Engineer: The target is a BTB domain-containing protein from Triticum, possibly one domain of it, and the binder is an antibody Fv.

Target sequence: MKEDKMASVIQIKDMESKVFQALLSFIYTDSLPEMEMNTIEEGKAQETLWLQHLLAAADTYDLQRLKALCEERLCEHIDVSSMTTILTQAEQLNCCGMKGVCFEFSQNYH

Starting heavy and light chains: VH: EVQLVESGGNLVQPGGSLRLSCEVSGFTDKPFFASWVRQAPGQGLEWLSIIFPVGFKVYAESVKDRFTISRPDSKNTLYLQMNSLRAEDTGTYFCARLGVEDGKIEGVWGQGTTVTVSS VL: DIQMTQSPSSLSASVGDRVTITCQASQDIGNWLNWYQQKPGKAPKLLIYGKHIQHTGVSSKFSGSGSGTHFTLTISSLQPEDIATYYCQQPQFPWGSFGGGTKVEIK

Folding the sequences together gives this model.
């Protein structure tokens, strides 16, 4: 029991700290980590928020490959509830591909 | 070029308290991780604490109830508050910055400040 | 707790020799490994991060390799300025555990 707890990594629970852990992980491993989720419904909304924060961090640190990976993953997360915030971010950060997918979604959905 | 300078090391009695400072200077506007690491005389390096750019803090088990890392919002200064000091806390204390520049890790250390805990 | 075990604890070699230092982790840490150089009386200096990535400004004579739990630092041609203690570190979780160090000297 004690050894099982000691084998666990320290769990980071707040969104912004998870983002910086993921940023560091990308630099060390050259791959985008997966976010841990508590529930299926909350997990998708939280993963979208996590990806948006990670995209902003990737832009801040000039990590173009991470930025592209986040854009690709965010395009998979566009839905009725997320489209407005994703489009706003795509405009702020000049993510032309992401803007295009948001416009295609709005045309097809409405 | 980022530079770090530690200060506040002193002779302190067991059970006492001390606050170390680390001044961070140089041309960087990007957020960074910061750590404290100590080295007892003639010994190896021991990590003590890290603070994330957004203020999340992690401590080594050996110090987590006694030491507090902080970085006030309006300052380029990192602190380590050390309480309930013990003889085994004697050593040189380094601050370290881990930043990201041009997609690469930029690790910079200060030269250290010496803490002696003795009666 | 991730334990980092370095070997040897000290070594002596001749100028120009190839030197290899090893570091073993108590569990798989992937690419989460740093190497540091600490010259006498000085602060540590980051040499290698992510197992094999050279920190900016570090000579190509320093190289890192390994996988999982077994890692090496190689100095291709030892020179007097390389006299130092070398530390490995896993920076993942719990954050920051270091190996015991390898003191490198010249005969």
């Amino acid at each position: 029991m004690k050894e099982d707890k000691m084998a666990s990594v320290i769990q980071i629970k707040d969104m912004e700290s998870k983002v910086f852990q993921a940023l560091l992980s990308f630099i060390y491993t050259d791959s985008l980590p997966e976010m841990e989720m508590n529930t299926i419904e909350e997990g998708k909304a939280q993963e979208t928020l996590w990806l948006q924060h990670l995209l902003a961090a990737a832009d801040t640190y000039d990590l173009q490959r991470l930025k592209a990976l986040c854009e690709e993953r965010l395009c998979e997360h566009i839905d009725v509830s997320s489209m407005t915030t994703i489009l706003t971010q795509a405009e702020q950060l000049n993510c032309c591909g992401m803007k295009g997918v948001c416009f295609e979604f709005s045309q097809n959905y409405h | 070029e980022v530079q770090l300078v530690e200060s506040g090391g002193n002779l302190v009695q067991p059970g006492g308290s001390l606050r170390l400072s680390c001044e961070v200077s140089g041309f960087t506007d990007k957020p960074f991780f910061a750590s404290w690491v100590r080295q007892a005389p003639g010994q190896g390096l021991e990590w003590l604490s890290i603070i994330f750019p957004v203020g999340f803090k992690v401590y080594a088990e050996s110090v987590k109830d006694r030491f507090t890392i902080s970085r006030p919002d309006s300052k380029n200064t990192l602190y380590l508050q050390m309480n309930s000091l013990r003889a085994e806390d004697t050593g040189t204390y380094f601050c370290a910055r881990l930043g990201v520049e041009d997609g690469k890790i930029e690790g910079v250390w200060g030269q250290g400040t010496t803490v002696t805990v003795s009666s | 707790d991730i334990q980092m075990t370095q070997s040897p604890s000290s070594l002596s070699a001749s100028v120009g020799d190839r030197v290899t230092i090893t570091c073993q982790a108590s569990q798989d840490i992937g690419n989460w490994l740093n190497w540091y150089q600490q010259k006498p009386g000085k602060a540590p200096k980051l040499l290698i991060y992510g197992k094999h990535i050279q920190h900016t400004g570090v000579s190509s004579k320093f190289s890192g390799s390994g996988s999982g739990t077994h890692f090496t630092l190689t100095i291709s041609s030892l020179q007097p300025e390389d006299i130092a203690t070398y530390y490995c570190q896993q920076p993942q979780f719990p954050w920051g555990s270091f190996g015991g160090g390898t003191k490198v000297e010249i005969k």

No laboratory binding results inform this discussion: the structures are computed, and every effect on binding is a prediction. Residues are numbered sequentially along each chain.

Engineer: Start with heavy V58E, in CDR-H2, which swaps a greasy side chain for an acidic one. Is it true, as my colleague thinks, that this mutant binds the target more poorly than the current lead, here the starting design?

Analyst: No, binding is predicted to be comparable. In the starting design, heavy V58 only grazes target I10, and E58 has no lasting contact with the target. Elsewhere, light W95 gains packing on target Q21, while heavy F56 loses its packing on I12. My inference is that position 58 sits too far out on the edge for its charge to matter much. The starting design remains the current lead.

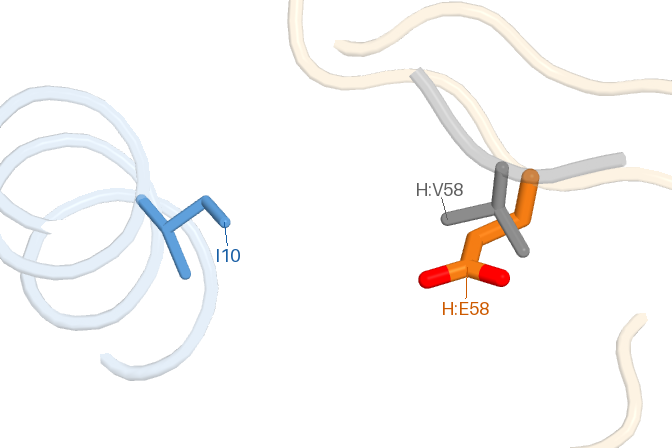
Close-up of heavy V58E near target I10, with the old side chain in gray, the new one in orange and the target's residue in blue. Here and below, any dashes link polar atoms that lie close in one sampled model; the text counts only contacts that most of the models share.

Engineer: Next is heavy G103R, in CDR-H3, where glycine, with no side chain, becomes long, charged arginine. Compare the mutant with the current lead: which is predicted to bind more tightly?

Analyst: The current lead; the mutant is predicted to be weaker. Heavy G103 lies lightly against target I27, Y61 and L63. With arginine there, the model gives no placement of the complex firm enough to read new contacts from. A likely reason is size: a long side chain has to find room where there was none before. The edit is dropped.

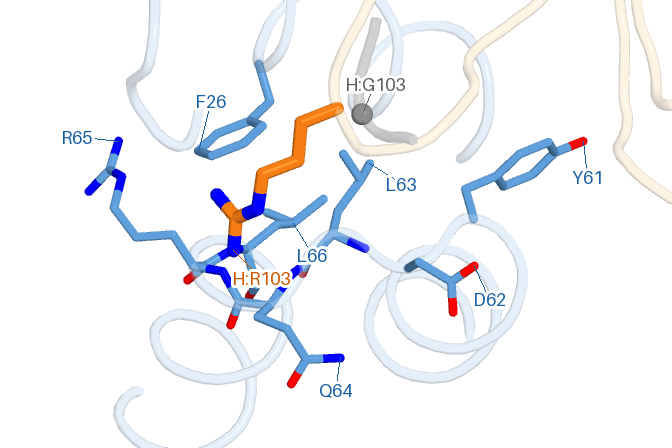
Close-up of heavy G103R, with the mutant laid onto the earlier design's pose, near target F26, Y61, D62, L63, Q64, R65 and L66.

Engineer: Staying in CDR-H3, take heavy V100I, which adds one carbon to a greasy side chain. Sort it into one of three bins: stronger binder, weaker binder or no change.

Analyst: Stronger binder, by prediction. Heavy V100 packs on target I27 and Y61; I100 keeps both and also reaches L23. Light F93 loses its packing on Q21 in the same model. The extra carbon probably helps by covering more of a hydrophobic patch. V100I is carried forward, so this mutant is the current lead.

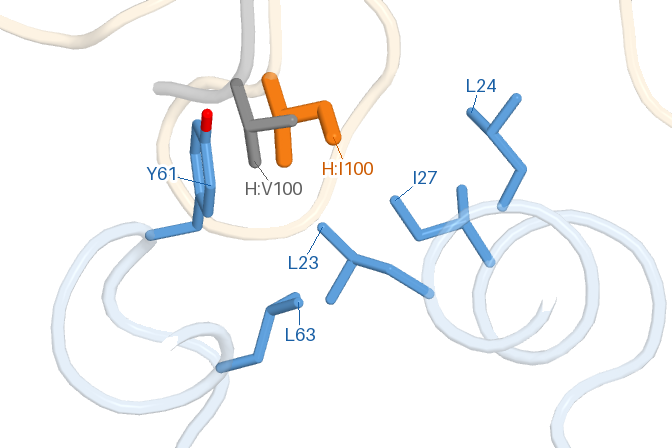
Close-up of heavy V100I near target L23, L24, I27, Y61 and L63.

Engineer: Now a triple mutant: heavy V58I in CDR-H2, heavy L98N in CDR-H3 and light F93R in CDR-L3. My colleague thinks it binds more poorly than the current lead. Is that so?

Analyst: Your colleague is right, as far as the predictions go, and the predicted loss is large. In the current lead, heavy V58 has no lasting contact, heavy L98 lightly touches target L24, and light F93 packs on A7 and V9. The mutant's modelled pose is too uncertain to show what the new side chains do. Putting polar asparagine and charged arginine in place of greasy side chains may be costly here, but the three edits came together and the blame can't be divided. None is kept.

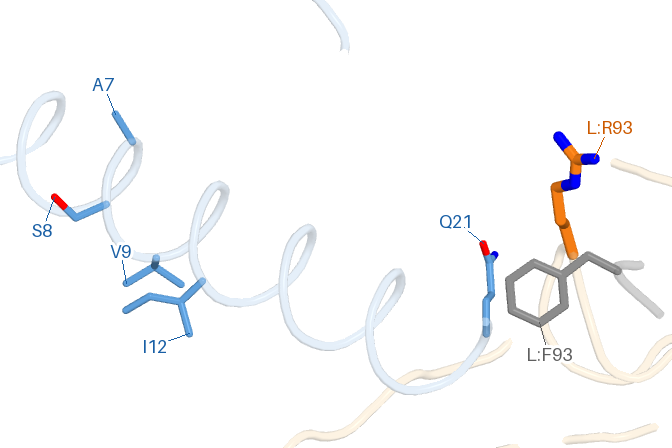
Close-up of light F93R near target A7, S8, V9, I12 and Q21.

Engineer: Heavy G103R comes up again, this time on the lead that carries I100. Which is predicted to bind the target more tightly, the mutant or the current lead?

Analyst: The current lead, by a wide predicted margin. Heavy G103 again rests lightly against target I27, Y61 and L63, and again the arginine mutant has no dependable modelled pose. The same inference about size applies: this spot seems to have little room for a long side chain. The lead keeps its glycine.

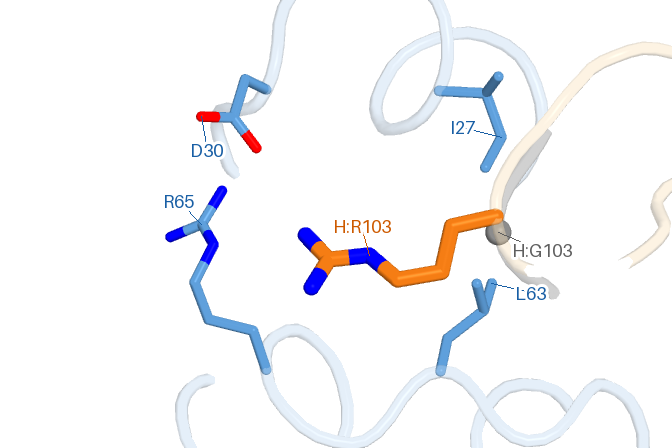
Close-up of heavy G103R, on the lead carrying I100, near target I27, D30, L63 and R65.

Engineer: Back in CDR-H2, heavy V54S trades a greasy side chain for a small polar one. Stronger binder, weaker binder or no change?

Analyst: Stronger binder, the predictions say. Heavy V54 packs on target E16 and F20, whereas S54 makes only light contact with E16, and the binder settles into a somewhat different pose. On contacts alone this looks like a loss, so they don't account for the gain. One possible factor is that a small hydroxyl suits the neighborhood of an acidic residue better than a greasy side chain does. V54S joins V100I in the current lead.

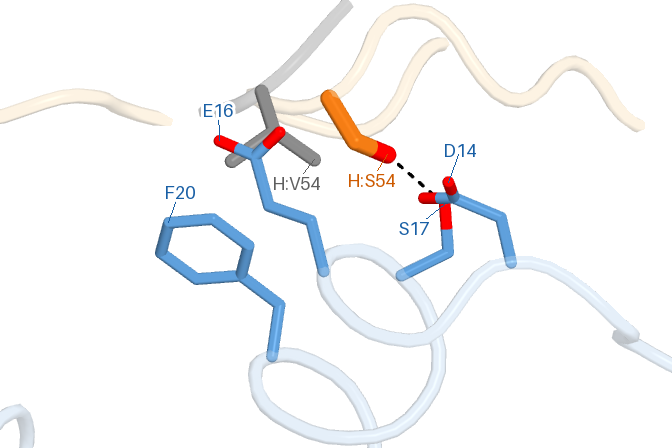
Close-up of heavy V54S near target D14, E16, S17 and F20.

Engineer: Another triple: heavy S54T in CDR-H2, light G50P in CDR-L2 and light P94S in CDR-L3. Is my colleague right that this mutant binds more poorly than the current lead?

Analyst: Yes, it is predicted to be weaker. Heavy T54 touches target E16 as lightly as S54 does. Light G50 only brushes Y28, while P50 packs on it. Light 94 has no lasting contact as either proline or serine. The pose moves, and heavy I105 gains packing on L24. Nothing in these contacts explains the drop, and the edits can't be separated. All three are left out.

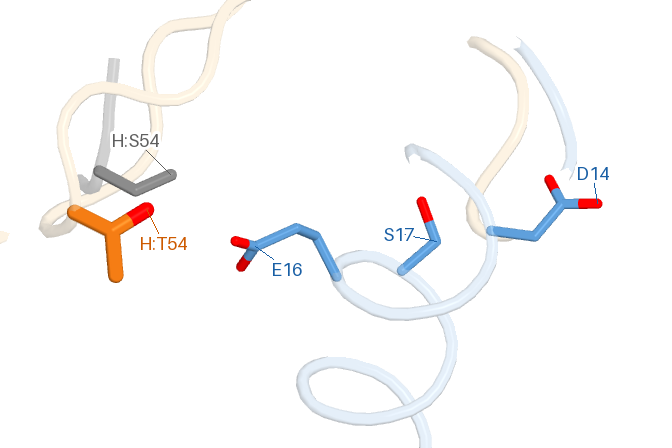
Close-up of heavy S54T near target D14, E16 and S17.

Engineer: Then heavy F33I, in CDR-H1, replaces an aromatic ring with a smaller, branched greasy side chain. Which is predicted to bind more tightly, this mutant or the current lead?

Analyst: The current lead; the mutant is predicted to be weaker. Both F33 and I33 pack on target F20. The mutant even gains contacts: heavy S54 hydrogen-bonds to D14, heavy I100 packs on F20, and the side chain of light N31 hydrogen-bonds to the backbone of Y28. Those additions evidently don't compensate in the prediction. Losing the broad, flat ring beside F20 is a plausible cause. F33 stays.

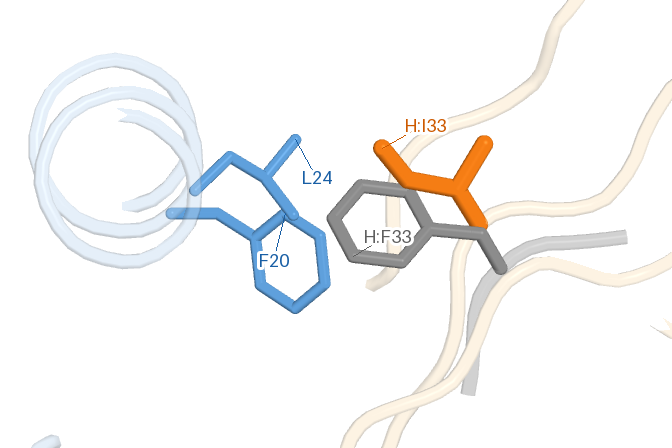
Close-up of heavy F33I near target F20 and L24.

Engineer: Light P94L, in CDR-L3, puts a flexible greasy side chain where there was a rigid one. Which bin does it go in: stronger, weaker or no change?

Analyst: No change, by prediction. Light P94 has no lasting contact with the target, while L94 packs on L24 in a shifted pose. The new contact brings no predicted benefit, and the model doesn't show why. The current lead stands.

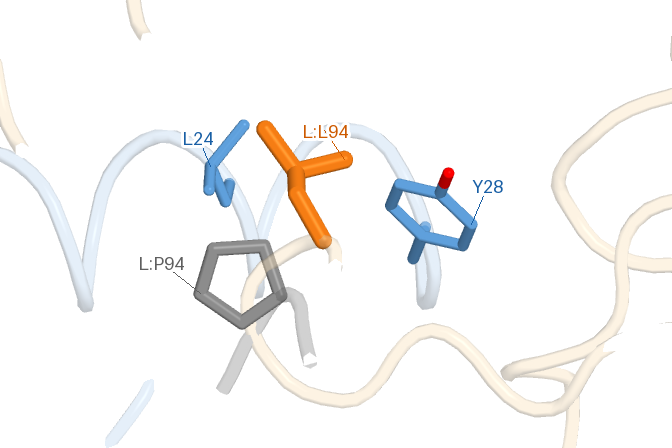
Close-up of light P94L near target L24 and Y28.

Engineer: Light G50N, in CDR-L2, gives a bare glycine a polar side chain. My colleague expects it to bind more poorly than the current lead. Is that right?

Analyst: It is, according to the predictions, and by a large margin. Light G50 just touches target Y28; N50 packs on it, and the pose shifts. More contact comes with much weaker predicted binding. I suspect that any side chain here takes up space the interface needs, though the contacts don't prove it. G50 is retained.

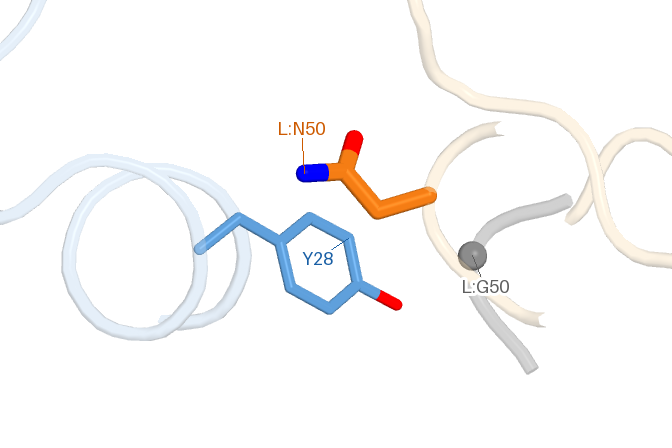
Close-up of light G50N near target Y28.

Engineer: Three edits together: heavy F33W in CDR-H1, heavy F56Y in CDR-H2 and light W95E in CDR-L3. Compare this mutant with the current lead: which is predicted to bind more tightly?

Analyst: The mutant. Heavy F33 packs on target F20 alone, while W33 covers F20, L23 and Y61. Heavy F56 merely touches S17, while Y56 packs on K13 and E16. Light 95 has no lasting contact as either tryptophan or glutamate. Light F93 also gains packing on F20. The larger aromatic surface at heavy 33 may contribute, but no single edit can be credited. All three are carried forward.

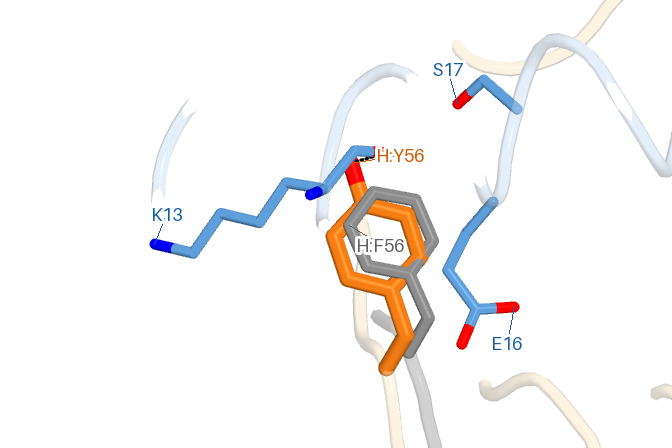
Close-up of heavy F56Y, with the old binder laid onto the new pose, near target K13, E16 and S17.

Engineer: Light P94L again, now on the lead with W33, Y56 and E95. Stronger binder, weaker binder or no change?

Analyst: No change is predicted here either. P94 has no lasting contact, and L94 now only skims target S17. The backbone of light Q92 gains a hydrogen bond to Q21. The position seems too marginal for a greasier side chain to matter. The lead is unchanged.

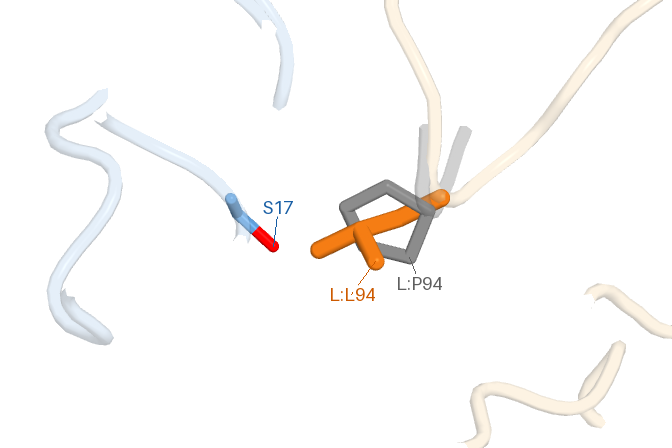
Close-up of light P94L, with the old binder laid onto the new pose, near target S17.

Engineer: Light W32F, in CDR-L1, exchanges a large aromatic side chain for a smaller one. Does this mutant bind more poorly than the current lead, as my colleague believes?

Analyst: No, it is predicted to bind more strongly. W32 and F32 pack on the same four target residues: Q21, L24, S25 and Y28. The list of contacts therefore can't explain the gain. Perhaps the smaller ring keeps the aromatic contact with less crowding. W32F is carried forward, and this mutant becomes the current lead.

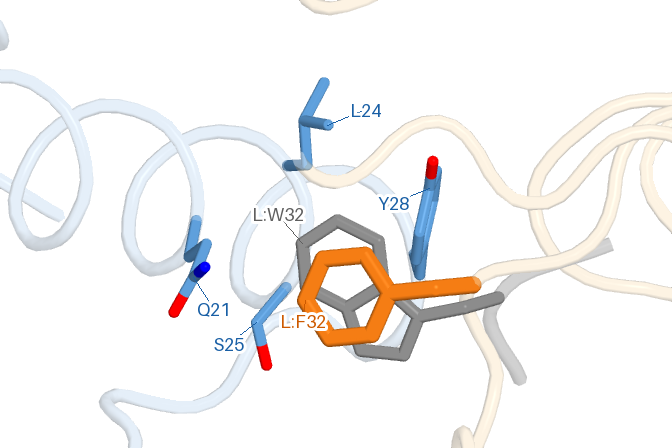
Close-up of light W32F near target Q21, L24, S25 and Y28.

Engineer: One more triple: heavy F32G in CDR-H1, heavy F52H in CDR-H2 and light Y49R in the light-chain framework. Which is predicted to bind more tightly, the mutant or the current lead?

Analyst: The current lead, by a large predicted margin. Heavy F32 lightly touches target Y61, and G32 loses that. Heavy F52 packs on E16 and F20, but H52 only grazes F20 and Q21. Light Y49 packs on Y28; R49 does too, adding a salt bridge with D30 and a side-chain hydrogen bond to the backbone of I27. Heavy K30 gains packing on T60. Against that, heavy P31 loses its packing on Y61, heavy S54 its hydrogen bond to E16, and light N31 its packing on Y28. The lost aromatic surface on the heavy chain may outweigh the new polar contacts, but the edits can't be separated. None is kept.

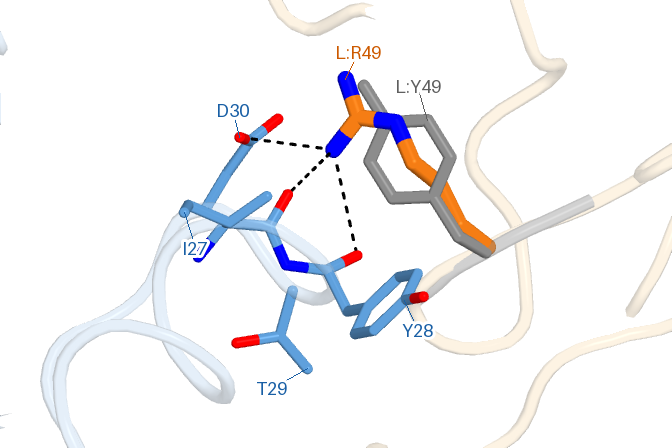
Close-up of light Y49R, with the old binder laid onto the new pose, near target I27, Y28, T29 and D30.

Engineer: Heavy G103M, in CDR-H3, puts a long but uncharged side chain on that glycine. Into which bin does it fall: stronger, weaker or no change?

Analyst: Weaker binder, and far weaker by prediction. G103 lightly touches target I27 and L63, while M103 packs on F26 and L63. Because methionine carries no charge, charge alone can't explain the poor predictions at this position; bulk fits both arginine and methionine. Glycine stays.

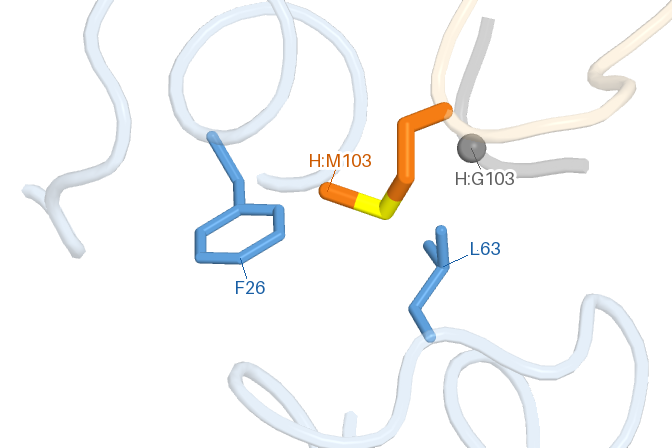
Close-up of heavy G103M near target F26 and L63.

Engineer: Which design is the overall best, then?

Analyst: The W32F mutant, which is predicted to bind far more strongly than the starting design. It carries heavy F33W, V54S, F56Y and V100I, and light W32F and W95E.

Final heavy and light chains: VH: EVQLVESGGNLVQPGGSLRLSCEVSGFTDKPFWASWVRQAPGQGLEWLSIIFPSGYKVYAESVKDRFTISRPDSKNTLYLQMNSLRAEDTGTYFCARLGIEDGKIEGVWGQGTTVTVSS VL: DIQMTQSPSSLSASVGDRVTITCQASQDIGNFLNWYQQKPGKAPKLLIYGKHIQHTGVSSKFSGSGSGTHFTLTISSLQPEDIATYYCQQPQFPEGSFGGGTKVEIK

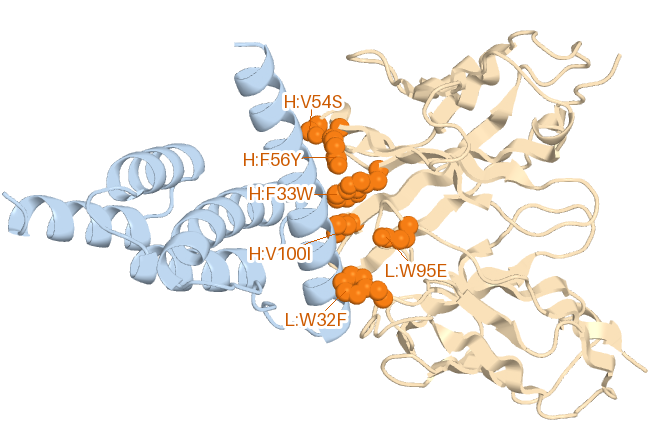
The whole final complex, with the target in pale blue, the binder in pale orange and the side chains that differ from the start as orange spheres.

Engineer: What does this target want from a binder?

Analyst: The predictions favor greasy and aromatic side chains against the target's F20, L23, L24, I27, Y28 and Y61. Heavy 33 wants an aromatic: isoleucine is predicted to be weaker than phenylalanine, and tryptophan appears in a favored triple. Heavy 100 favors isoleucine over valine, and light 32 favors phenylalanine over tryptophan. Heavy F52 and light F93 look worth keeping as aromatics, though their replacements were tried only in groups.

Polar groups belong at the rim. Heavy K30 forms a salt bridge with target D62, and the backbone of heavy P31 hydrogen-bonds to Y61. Heavy 54 favors serine, which hydrogen-bonds to E16 in the final model, over valine. Tyrosine at heavy 56 packs on K13 and E16, but its own share of the gain is unknown.

Above all, avoid adding bulk at heavy G103, where both arginine and methionine are predicted to hurt. Light G50 also looks best left bare: asparagine is predicted to be far weaker, and proline appears only in a disfavored triple. Heavy V58E and light P94L bring no predicted change, so those positions offer little leverage. And a new contact is no guarantee: several mutants gain contacts and are still predicted to bind more weakly.